# Side-chain replacements in a minibinder against MepB

The target is the MepB protein from Bacillales.

Target sequence: MKDFYRTLSFMNETIYRPIGLLIGNIQAEEQNAKYKAGTFQLSHKTIRFRVANNTPNKIGQFVAVWKKDDENKNRPYTYDEALDLLVVTVFKNRYEYGQFIFPKDILLKNNLLKTDSTEGKMGFRVYPEWDRPESSQGLKTQKWQLRYFIDMKEKKRTELLKWFGQ

Starting minibinder sequence: MLEVLTFEEFYEKYGGLFPPDDKLYSVAFAWIVYLVRNGITSKEALREYFAEAGLEYEFYEVLYDYEEAMRELEEAQ

The predicted pose of the binder on its target:
């Protein structure tokens, strides 16, 4: 829980505030805390936030995106429960990182959200531009994900504004 | 119902076959393959085995990677 707020404070100071996006309505999530889970509002959009984790000897980083239902069982989020954007932060190292900015409709298209016709997923791997997957499935996944990826180098941070009507 | 090794028994018996630098994940992946081959095929049953072993959070990552590996094999055929 403390790691979520510290991570979000860093993102606000280095990304959101400098490019004019207003953060609010911050709530940490106990479930998925390993992935620094929480929600917040960023200007007019609702955000579900995660930091993905490395698995040694695996290409790509893993992130969990499940919740408990009314019977205390784990399940994927439904389309109706999804927020406007899922933001997954990935670190290359101490200084280099990026963010995937996934609109809810893109999550649905890729079977990450539950509906009557889709099962959704409890978690998935993300492949930032610096990963080189070798499997056919990894390459296919990276191909669609990179459309939503921003390397947070100083000169590229303003690309985030395209999700906010700017 | 087939008798299967617990994760601890499986780790003790086969853990030496895996590199030390992510041994837990590697053995857990091998264990889900072993469980499936011994007839434990439903996601809920697999989750219960992992939960009993104290590996419930590892389960979702291992399951994702297992299903991707199966799709990769199917596509290669």
């Amino acid at each position: 829980m403390k790691d979520f707020y510290r991570t979000l404070s860093f993102m606000n100071e280095t990304i959101y505030r400098p490019i004019g996006l207003l953060i609010g309505n911050i709530q940490a999530e106990e479930q998925n805390a390993k992935y620094k889970a929480g929600t917040f509002q960023l200007s007019h959009k609702t955000i579900r936030f995660r930091v993905a984790n490395n698995t040694p000897n695996k290409i790509g980083q893993f992130v969990a995106v499940w919740k408990k239902d009314d019977e205390n069982k784990n399940r994927p989020y439904t389309y109706d429960e999804a927020l406007d954007l899922l933001v997954v932060t990935v670190f290359k190292n101490r200084y280099e990182y990026g963010q995937f900015i996934f609109p809810k409709d893109i999550l649905l298209k890729n079977n990450l959200l539950k509906t009557d016709s889709t099962e959704g997923k409890m978690g998935f791997r993300v492949y930032p531009e610096w990963d080189r997957p070798e499997s056919s499935q990894g390459l296919k996944t990276q191909k669609w994900q990179l459309r939503y990826f921003i390397d947070m180098k100083e000169k590229k941070r303003t690309e985030l504004l395209k999700w906010f009507g700017q | 119902m087939l008798e299967v090794l617990t994760f601890e028994e499986f780790y003790e018996k086969y853990g030496g076959l895996f590199p030390p630098d992510d041994k837990l994940y590697s053995v857990a992946f091998a264990w889900i393959v072993y469980l499936v081959r011994n007839g434990i095929t439903s996601k809920e049953a697999l989750r219960e085995y992992f939960a009993e072993a104290g590996l419930e959070y590892e389960f979702y990552e291992v399951l994702y990677d297992y299903e991707e590996a199966m799709r990769e094999l199917e596509e290669a055929q």

All structures and changes in binding described here are computed, not measured.

## 1. Asp65Asn and Glu72Gln

The starting binder is the first template. In its helix 4, Asp65 forms salt bridges with target Lys58 and Arg125, while Glu72 lies against target Ser135 and hydrogen-bonds to the backbone of Ser136 and Gln137. Following both replacements, the complex shows impaired predicted binding. No reliable pose emerges, and the template stays. Either lost negative charge could be responsible.

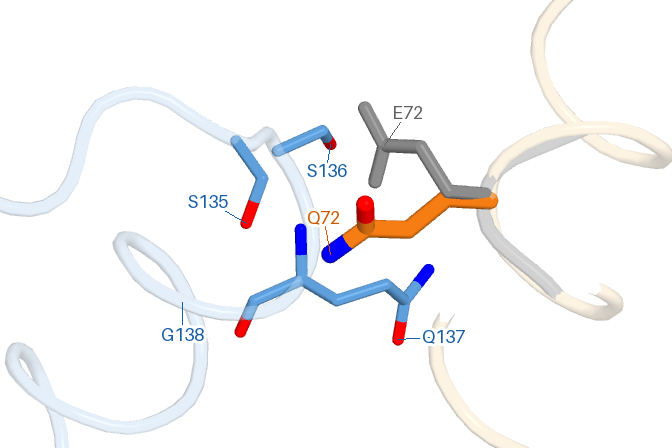
Glu72Gln, overlaid on the template's pose near target Ser135 to Gly138, with the old side chain gray, the new one orange and target residues blue. Each close-up shows one of several predicted models, with close polar atoms joined by dashes; some don't hold up in repeat predictions, and the text doesn't count them.

## 2. Lys43Tyr and Glu75Gln

Binder Lys43 (helix 3) pairs with target Glu119. Glu75 (helix 4) pairs with target Lys140 and hydrogen-bonds to Ser136 and Gln137. The variant is predicted to bind about as strongly as the template, which is retained. Tyr43 only grazes target Met122, and Gln75 keeps the hydrogen bonds. Binder Glu72 gains a hydrogen bond to target Ser136, while binder Asp21 loses one to Asn57. Neither original salt bridge appears essential.

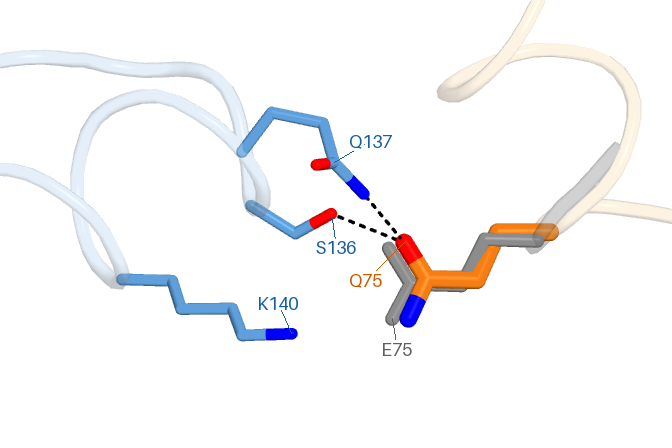
Glu75Gln beside target Ser136, Gln137 and Lys140.

## 3. Tyr64Glu and Glu72Tyr

In binder helix 4, Tyr64 rests against target Phe62, Lys121, Phe124 and Arg125, and Glu72 binds the backbone of target Ser136 and Gln137. If both replacements are introduced, the prediction is impaired binding, so the template stands. The variant cannot be placed with confidence. A charge in an aromatic patch and a bulky ring at a backbone-binding position are both plausible causes.

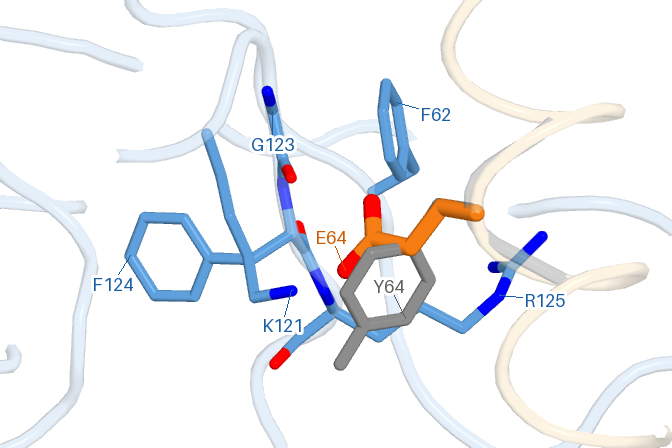
Tyr64Glu, overlaid on the template's pose among target Phe62, Lys121, Phe124 and Arg125.

## 4. Arg47Tyr and Arg71Gln

Binder Arg47 (helix 3) has no stable target contact. Arg71 (helix 4) touches target Gln137 but lies near the similarly charged Lys121. Taken together, the replacements may well give tighter predicted binding, and this design becomes the template. Tyr47 brushes target Asn74, and Gln71 still touches Gln137. Removing positive charge near a lysine-rich surface probably helps, although the two contributions are not separated.

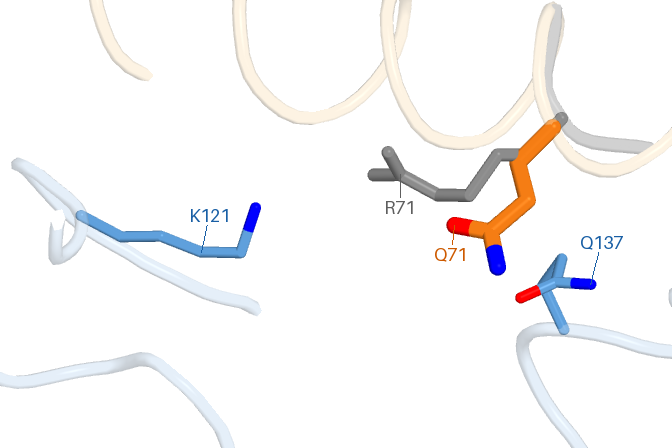
Arg71Gln near target Lys121 and Gln137.

## 5. Gln71Leu

Binder Gln71, in helix 4, lies against target Gln137. With leucine there, the binder is expected to bind more avidly, and the replacement is carried forward. Leu71 touches the same residue. It may cover the aliphatic part of Gln137 at a lower desolvation cost, and leucine also favors helices.

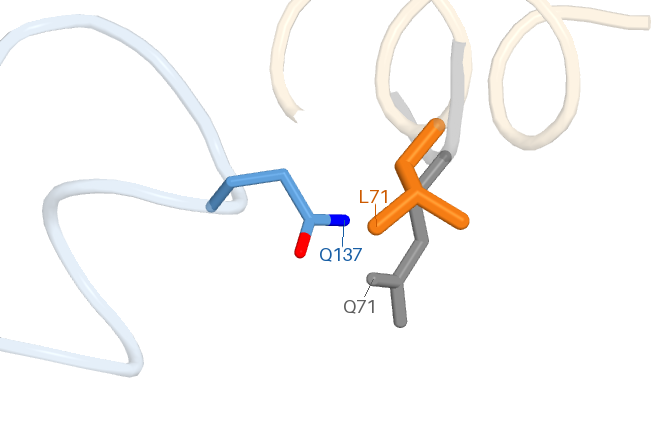
Gln71Leu beside target Gln137.

## 6. Tyr60Pro and Glu72Asp

In binder helix 4, Tyr60 contacts target Trp66 and Met122 and hydrogen-bonds to Asn74. Glu72 spans target Ser135 to Gln137. Following both replacements, the complex shows improved predicted binding and becomes the template. Pro60 sits against target Phe62 and Met122, while Asp72 keeps the backbone hydrogen bonds with a shorter side chain. Binder Tyr47 now lies against target Lys73 and Asn74 and hydrogen-bonds to the Asn74 backbone. Removing the Tyr60 ring may let Tyr47 settle in, but neither replacement is tested alone.

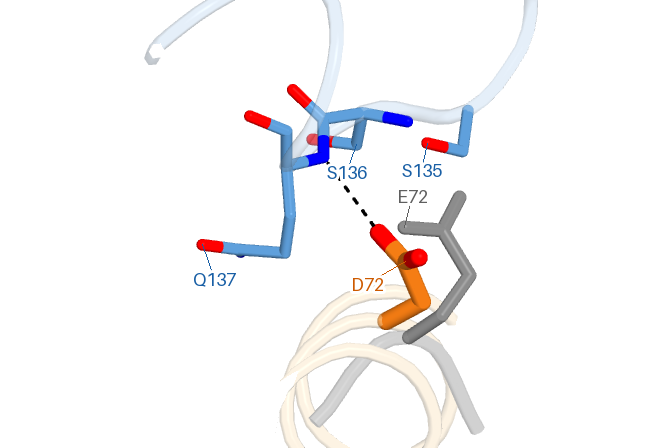
Glu72Asp beside target Ser135, Ser136 and Gln137.

## 7. Glu56Asp and Glu75Ala

Binder Glu56 (helix 4) pairs with target Lys68, and its backbone hydrogen-bonds to Asn74. Glu75 engages target Ser136, Gln137 and Lys140. The variant is predicted to bind less strongly and is set aside. Asp56 preserves its interactions, whereas Ala75 makes no lasting contact. Binder Pro60 gains contact with target Trp66, and binder Glu61 loses its packing against Arg125. Since design 2 tolerates glutamine at 75, the lost hydrogen bonds are the likeliest cause.

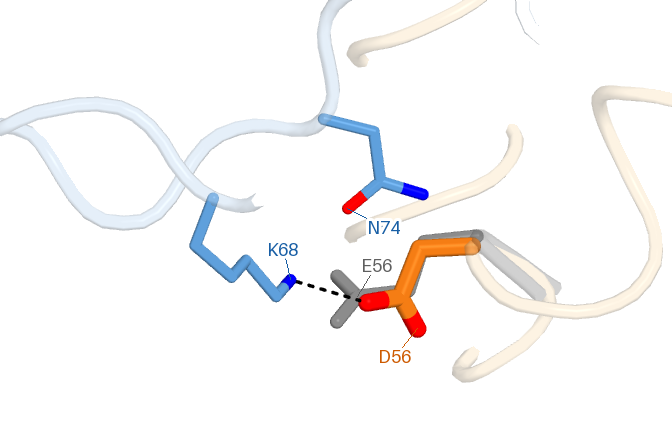
Glu56Asp near target Lys68 and Asn74.

## 8. Phe29Leu

Binder Phe29, in helix 2, has no stable target contact. If leucine is introduced, the prediction is essentially no change in binding, and the template is kept. Leu29 also stays clear of the target, which probably explains the tolerance.

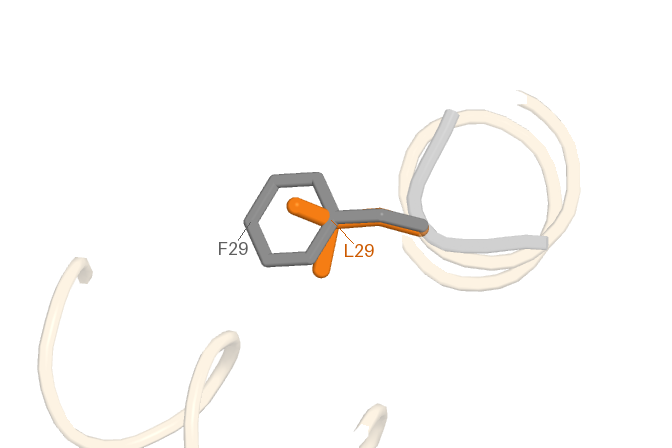
Phe29Leu, with no target residue close enough to draw.

## 9. Pro60Met

Binder Pro60, early in helix 4, touches target Phe62 and Met122. Taken alone, the methionine variant may well bind far less tightly in the prediction, and it is discarded. No dependable pose is found. Size alone is an unlikely explanation, since earlier templates accommodate tyrosine. The current arrangement may depend on proline's compact shape or backbone constraint.

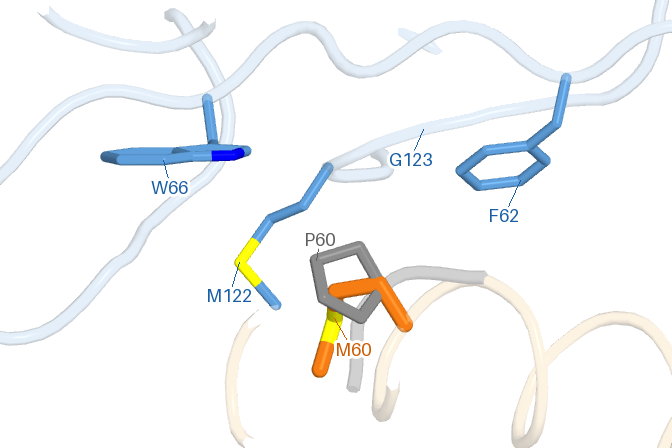
Pro60Met near target Phe62, Trp66 and Met122.

## 10. Glu61Lys

Binder Glu61 (helix 4) hydrogen-bonds to target Thr55, touches Phe62 and forms a salt bridge with Arg125. With lysine, the binder is expected to bind much as before, and the template stays. Lys61 loses Arg125 but retains Thr55 and Phe62. A long side chain with a polar tip seems sufficient here, even with its charge reversed.

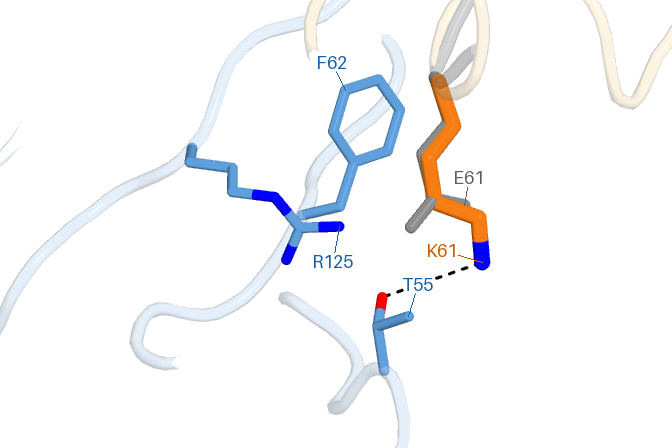
Glu61Lys among target Thr55, Phe62 and Arg125.

## 11. Glu44Asp

Binder Glu44, in helix 3, has no persistent target contact in this template. Following its replacement, the complex shows essentially unchanged predicted binding, and Glu44 is retained. Asp44 keeps the charge and likewise finds no partner.

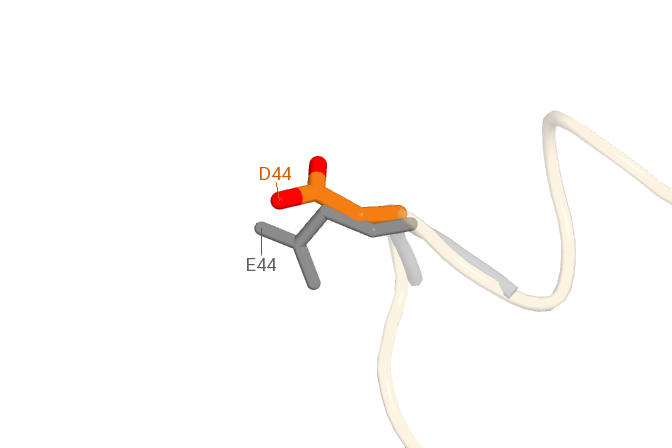
Glu44Asp, with no target residue within drawing range.

## 12. Glu48Lys

Binder Glu48 (helix 3) forms a salt bridge with target Lys73. The lysine variant is predicted to bind less strongly and is not adopted. Lys48 has no stable contact. The cost probably comes from losing the ion pair and adding positive charge near a basic surface.

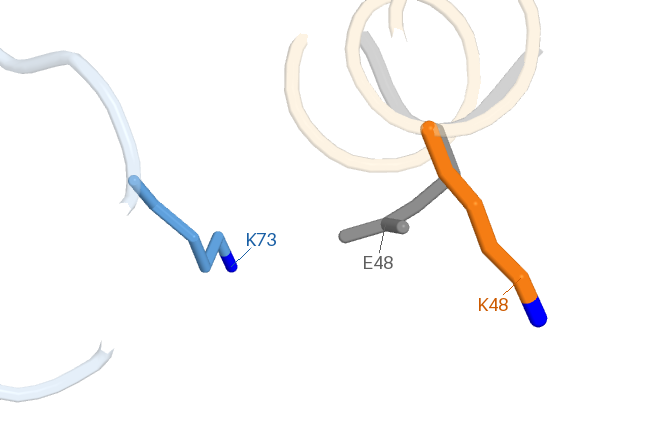
Glu48Lys near target Lys73.

## 13. Asp65Asn

Binder Asp65 (helix 4) touches target Lys58 and pairs with Arg125. If asparagine is introduced alone, the prediction is severely impaired binding, so the template stands. Asn65 still touches Lys58, but the salt bridge disappears, as does the packing of binder Glu61 against Arg125. Because the two side chains are similar in shape, charge appears decisive. This replacement could also account for the outcome of design 1.

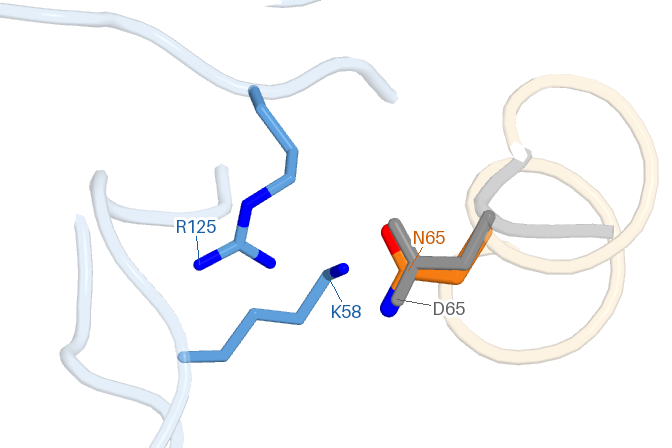
Asp65Asn beside target Lys58 and Arg125.

## 14. Leu63Val

Binder Leu63, in helix 4, just reaches target Met122. Taken alone, the valine variant may well match the template in predicted binding, and it is not carried forward. The shorter Val63 loses that marginal contact, which seems to contribute little.

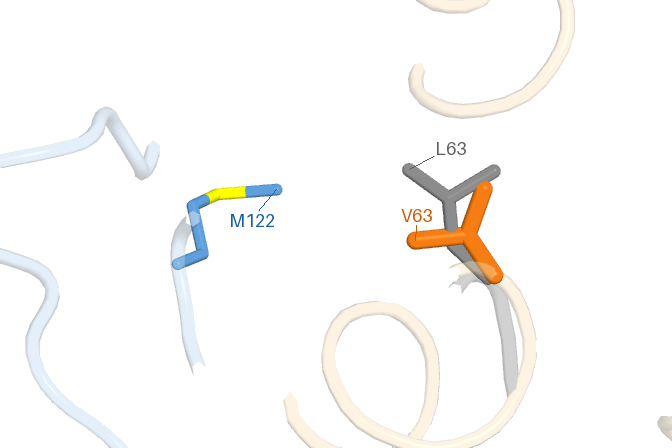
Leu63Val near target Met122.

## 15. Leu17Glu, Asp22Ala, Ser42Asp and Tyr57Glu

Binder Leu17 (helix 1) and Ser42 (a loop) have no stable target contacts. Asp22, also in a loop, touches target Pro56, and Tyr57 (helix 4) touches target Trp66. With all four replacements, the binder is expected to bind more avidly and becomes the template. Ala22 still touches Pro56, while the new acidic residues make no steady contact. Binder Asp65 regains its salt bridge with target Lys58, and binder Glu56 loses its backbone hydrogen bond to Asn74. A more negative net charge may suit the basic site, but no single replacement can be credited.

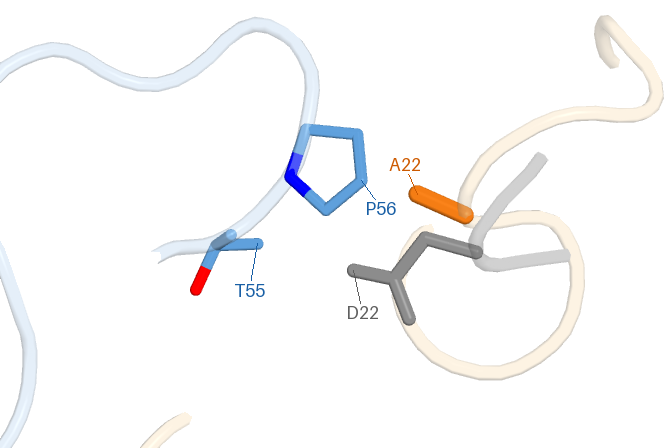
Asp22Ala near target Thr55 and Pro56.

## 16. Tyr64Trp and Leu71Tyr

In binder helix 4, Tyr64 lies against target Phe62, Lys121, Phe124 and Arg125, and Leu71 against target Gln137. Following both replacements, the complex shows impaired predicted binding, and the template is kept. The larger side chains touch the same partners, but binder Asp72 loses its hydrogen bond to the target Ser136 backbone. Binder Glu61 gains packing against target Thr55, and target Lys121 gains a salt bridge with binder Glu67 but also lies near the positive binder Lys43. Added bulk at either position may shift the helix.

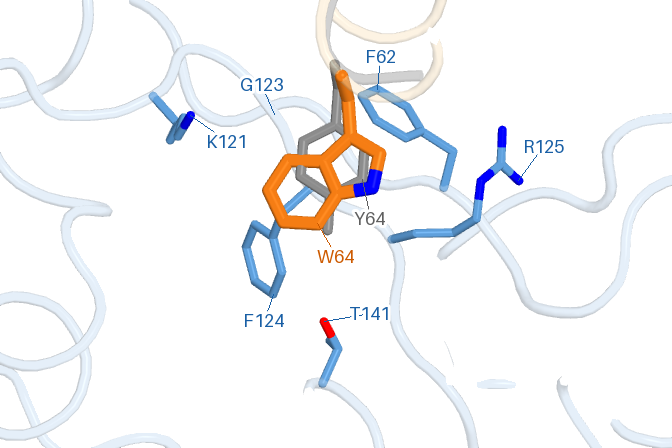
Tyr64Trp among target Phe62, Lys121, Phe124, Arg125 and Thr141.

## 17. Asp21Glu and Tyr25His

Binder Asp21, in a loop, hydrogen-bonds to target Asn57, and Tyr25 (helix 2) touches target Thr55. The variant is predicted to bind about as strongly, so the template stays. Glu21 only skims Pro56 and Asn57, His25 contacts Thr55 and Lys58, and binder Glu67 pairs with target Lys121. These small gains and losses may offset each other.

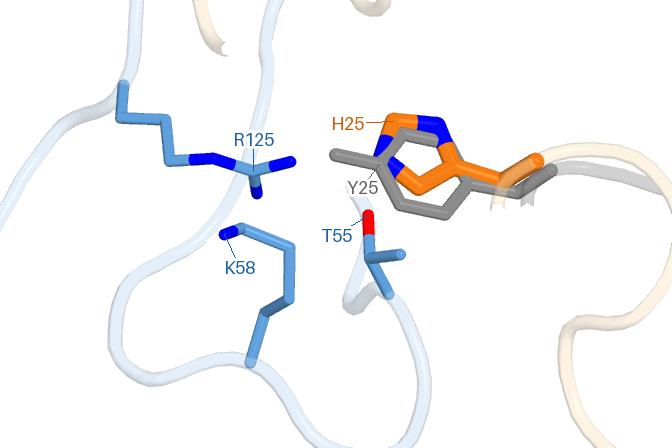
Tyr25His near target Thr55, Lys58 and Arg125.

## 18. Glu48Asp and Glu56Asp

Binder Glu48 (helix 3) pairs with target Lys73, and Glu56 (helix 4) with target Lys68. If both are shortened to aspartate, the prediction is essentially no change in binding, and the template is retained. Both salt bridges persist, the Asp56 backbone hydrogen-bonds to target Asn74, and binder Glu67 pairs with target Lys121. Flexible lysines can probably meet either acid. This tolerance further implicates Glu75Ala in design 7.

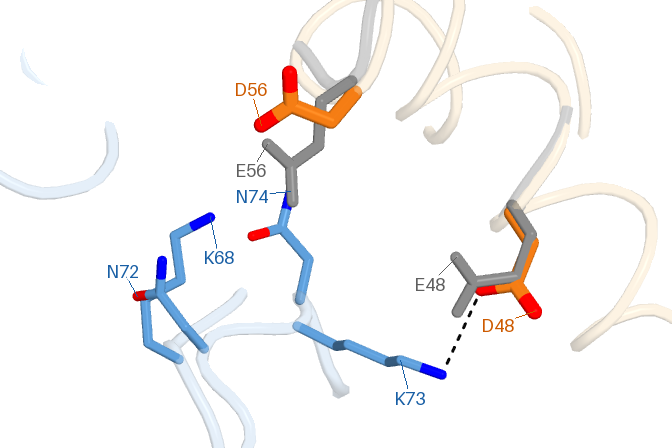
Glu48Asp and Glu56Asp near target Lys68, Asn72, Lys73 and Asn74.

## What the predictions favor

Design 15 is the best overall, with a confidently modelled interface and far better predicted binding than the start. It carries Leu17Glu, Asp22Ala, Ser42Asp, Arg47Tyr, Tyr57Glu, Tyr60Pro, Arg71Leu and Glu72Asp.

Final sequence: MLEVLTFEEFYEKYGGEFPPDAKLYSVAFAWIVYLVRNGITDKEALYEYFAEAGLEEEFPEVLYDYEEAMLDLEEAQ

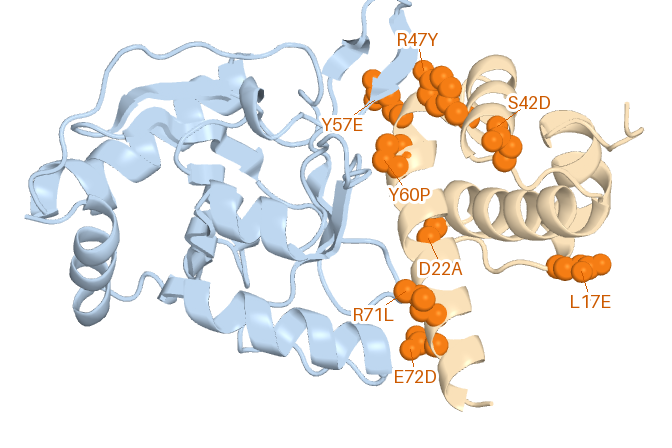
The final complex, with the target pale blue, the binder pale orange and side chains that differ from the start as orange spheres.

Binder helix 4 carries most of the interface. The predictions favor a negative charge at 65 facing target Lys58 and Arg125, proline at 60 against target Phe62 and Met122, and leucine at 71 against target Gln137. Tyr64 on the target's aromatic patch and Asp72 at the Ser136–Gln137 backbone are also favored, though only paired replacements test them. Position 75 appears to need hydrogen bonding more than charge.

Around this core, the predictions favor acids of either length at binder positions 48 and 56, facing target Lys73 and Lys68, and Tyr47 beside target Asn74. Binder positions 29, 44, 61 and 63 tolerate the replacements tried. The changes to avoid are neutralizing Asp65, placing methionine at 60 or lysine at 48, and probably trimming 75 to alanine, leaving a positive charge at 71, or enlarging 64 and 71 together.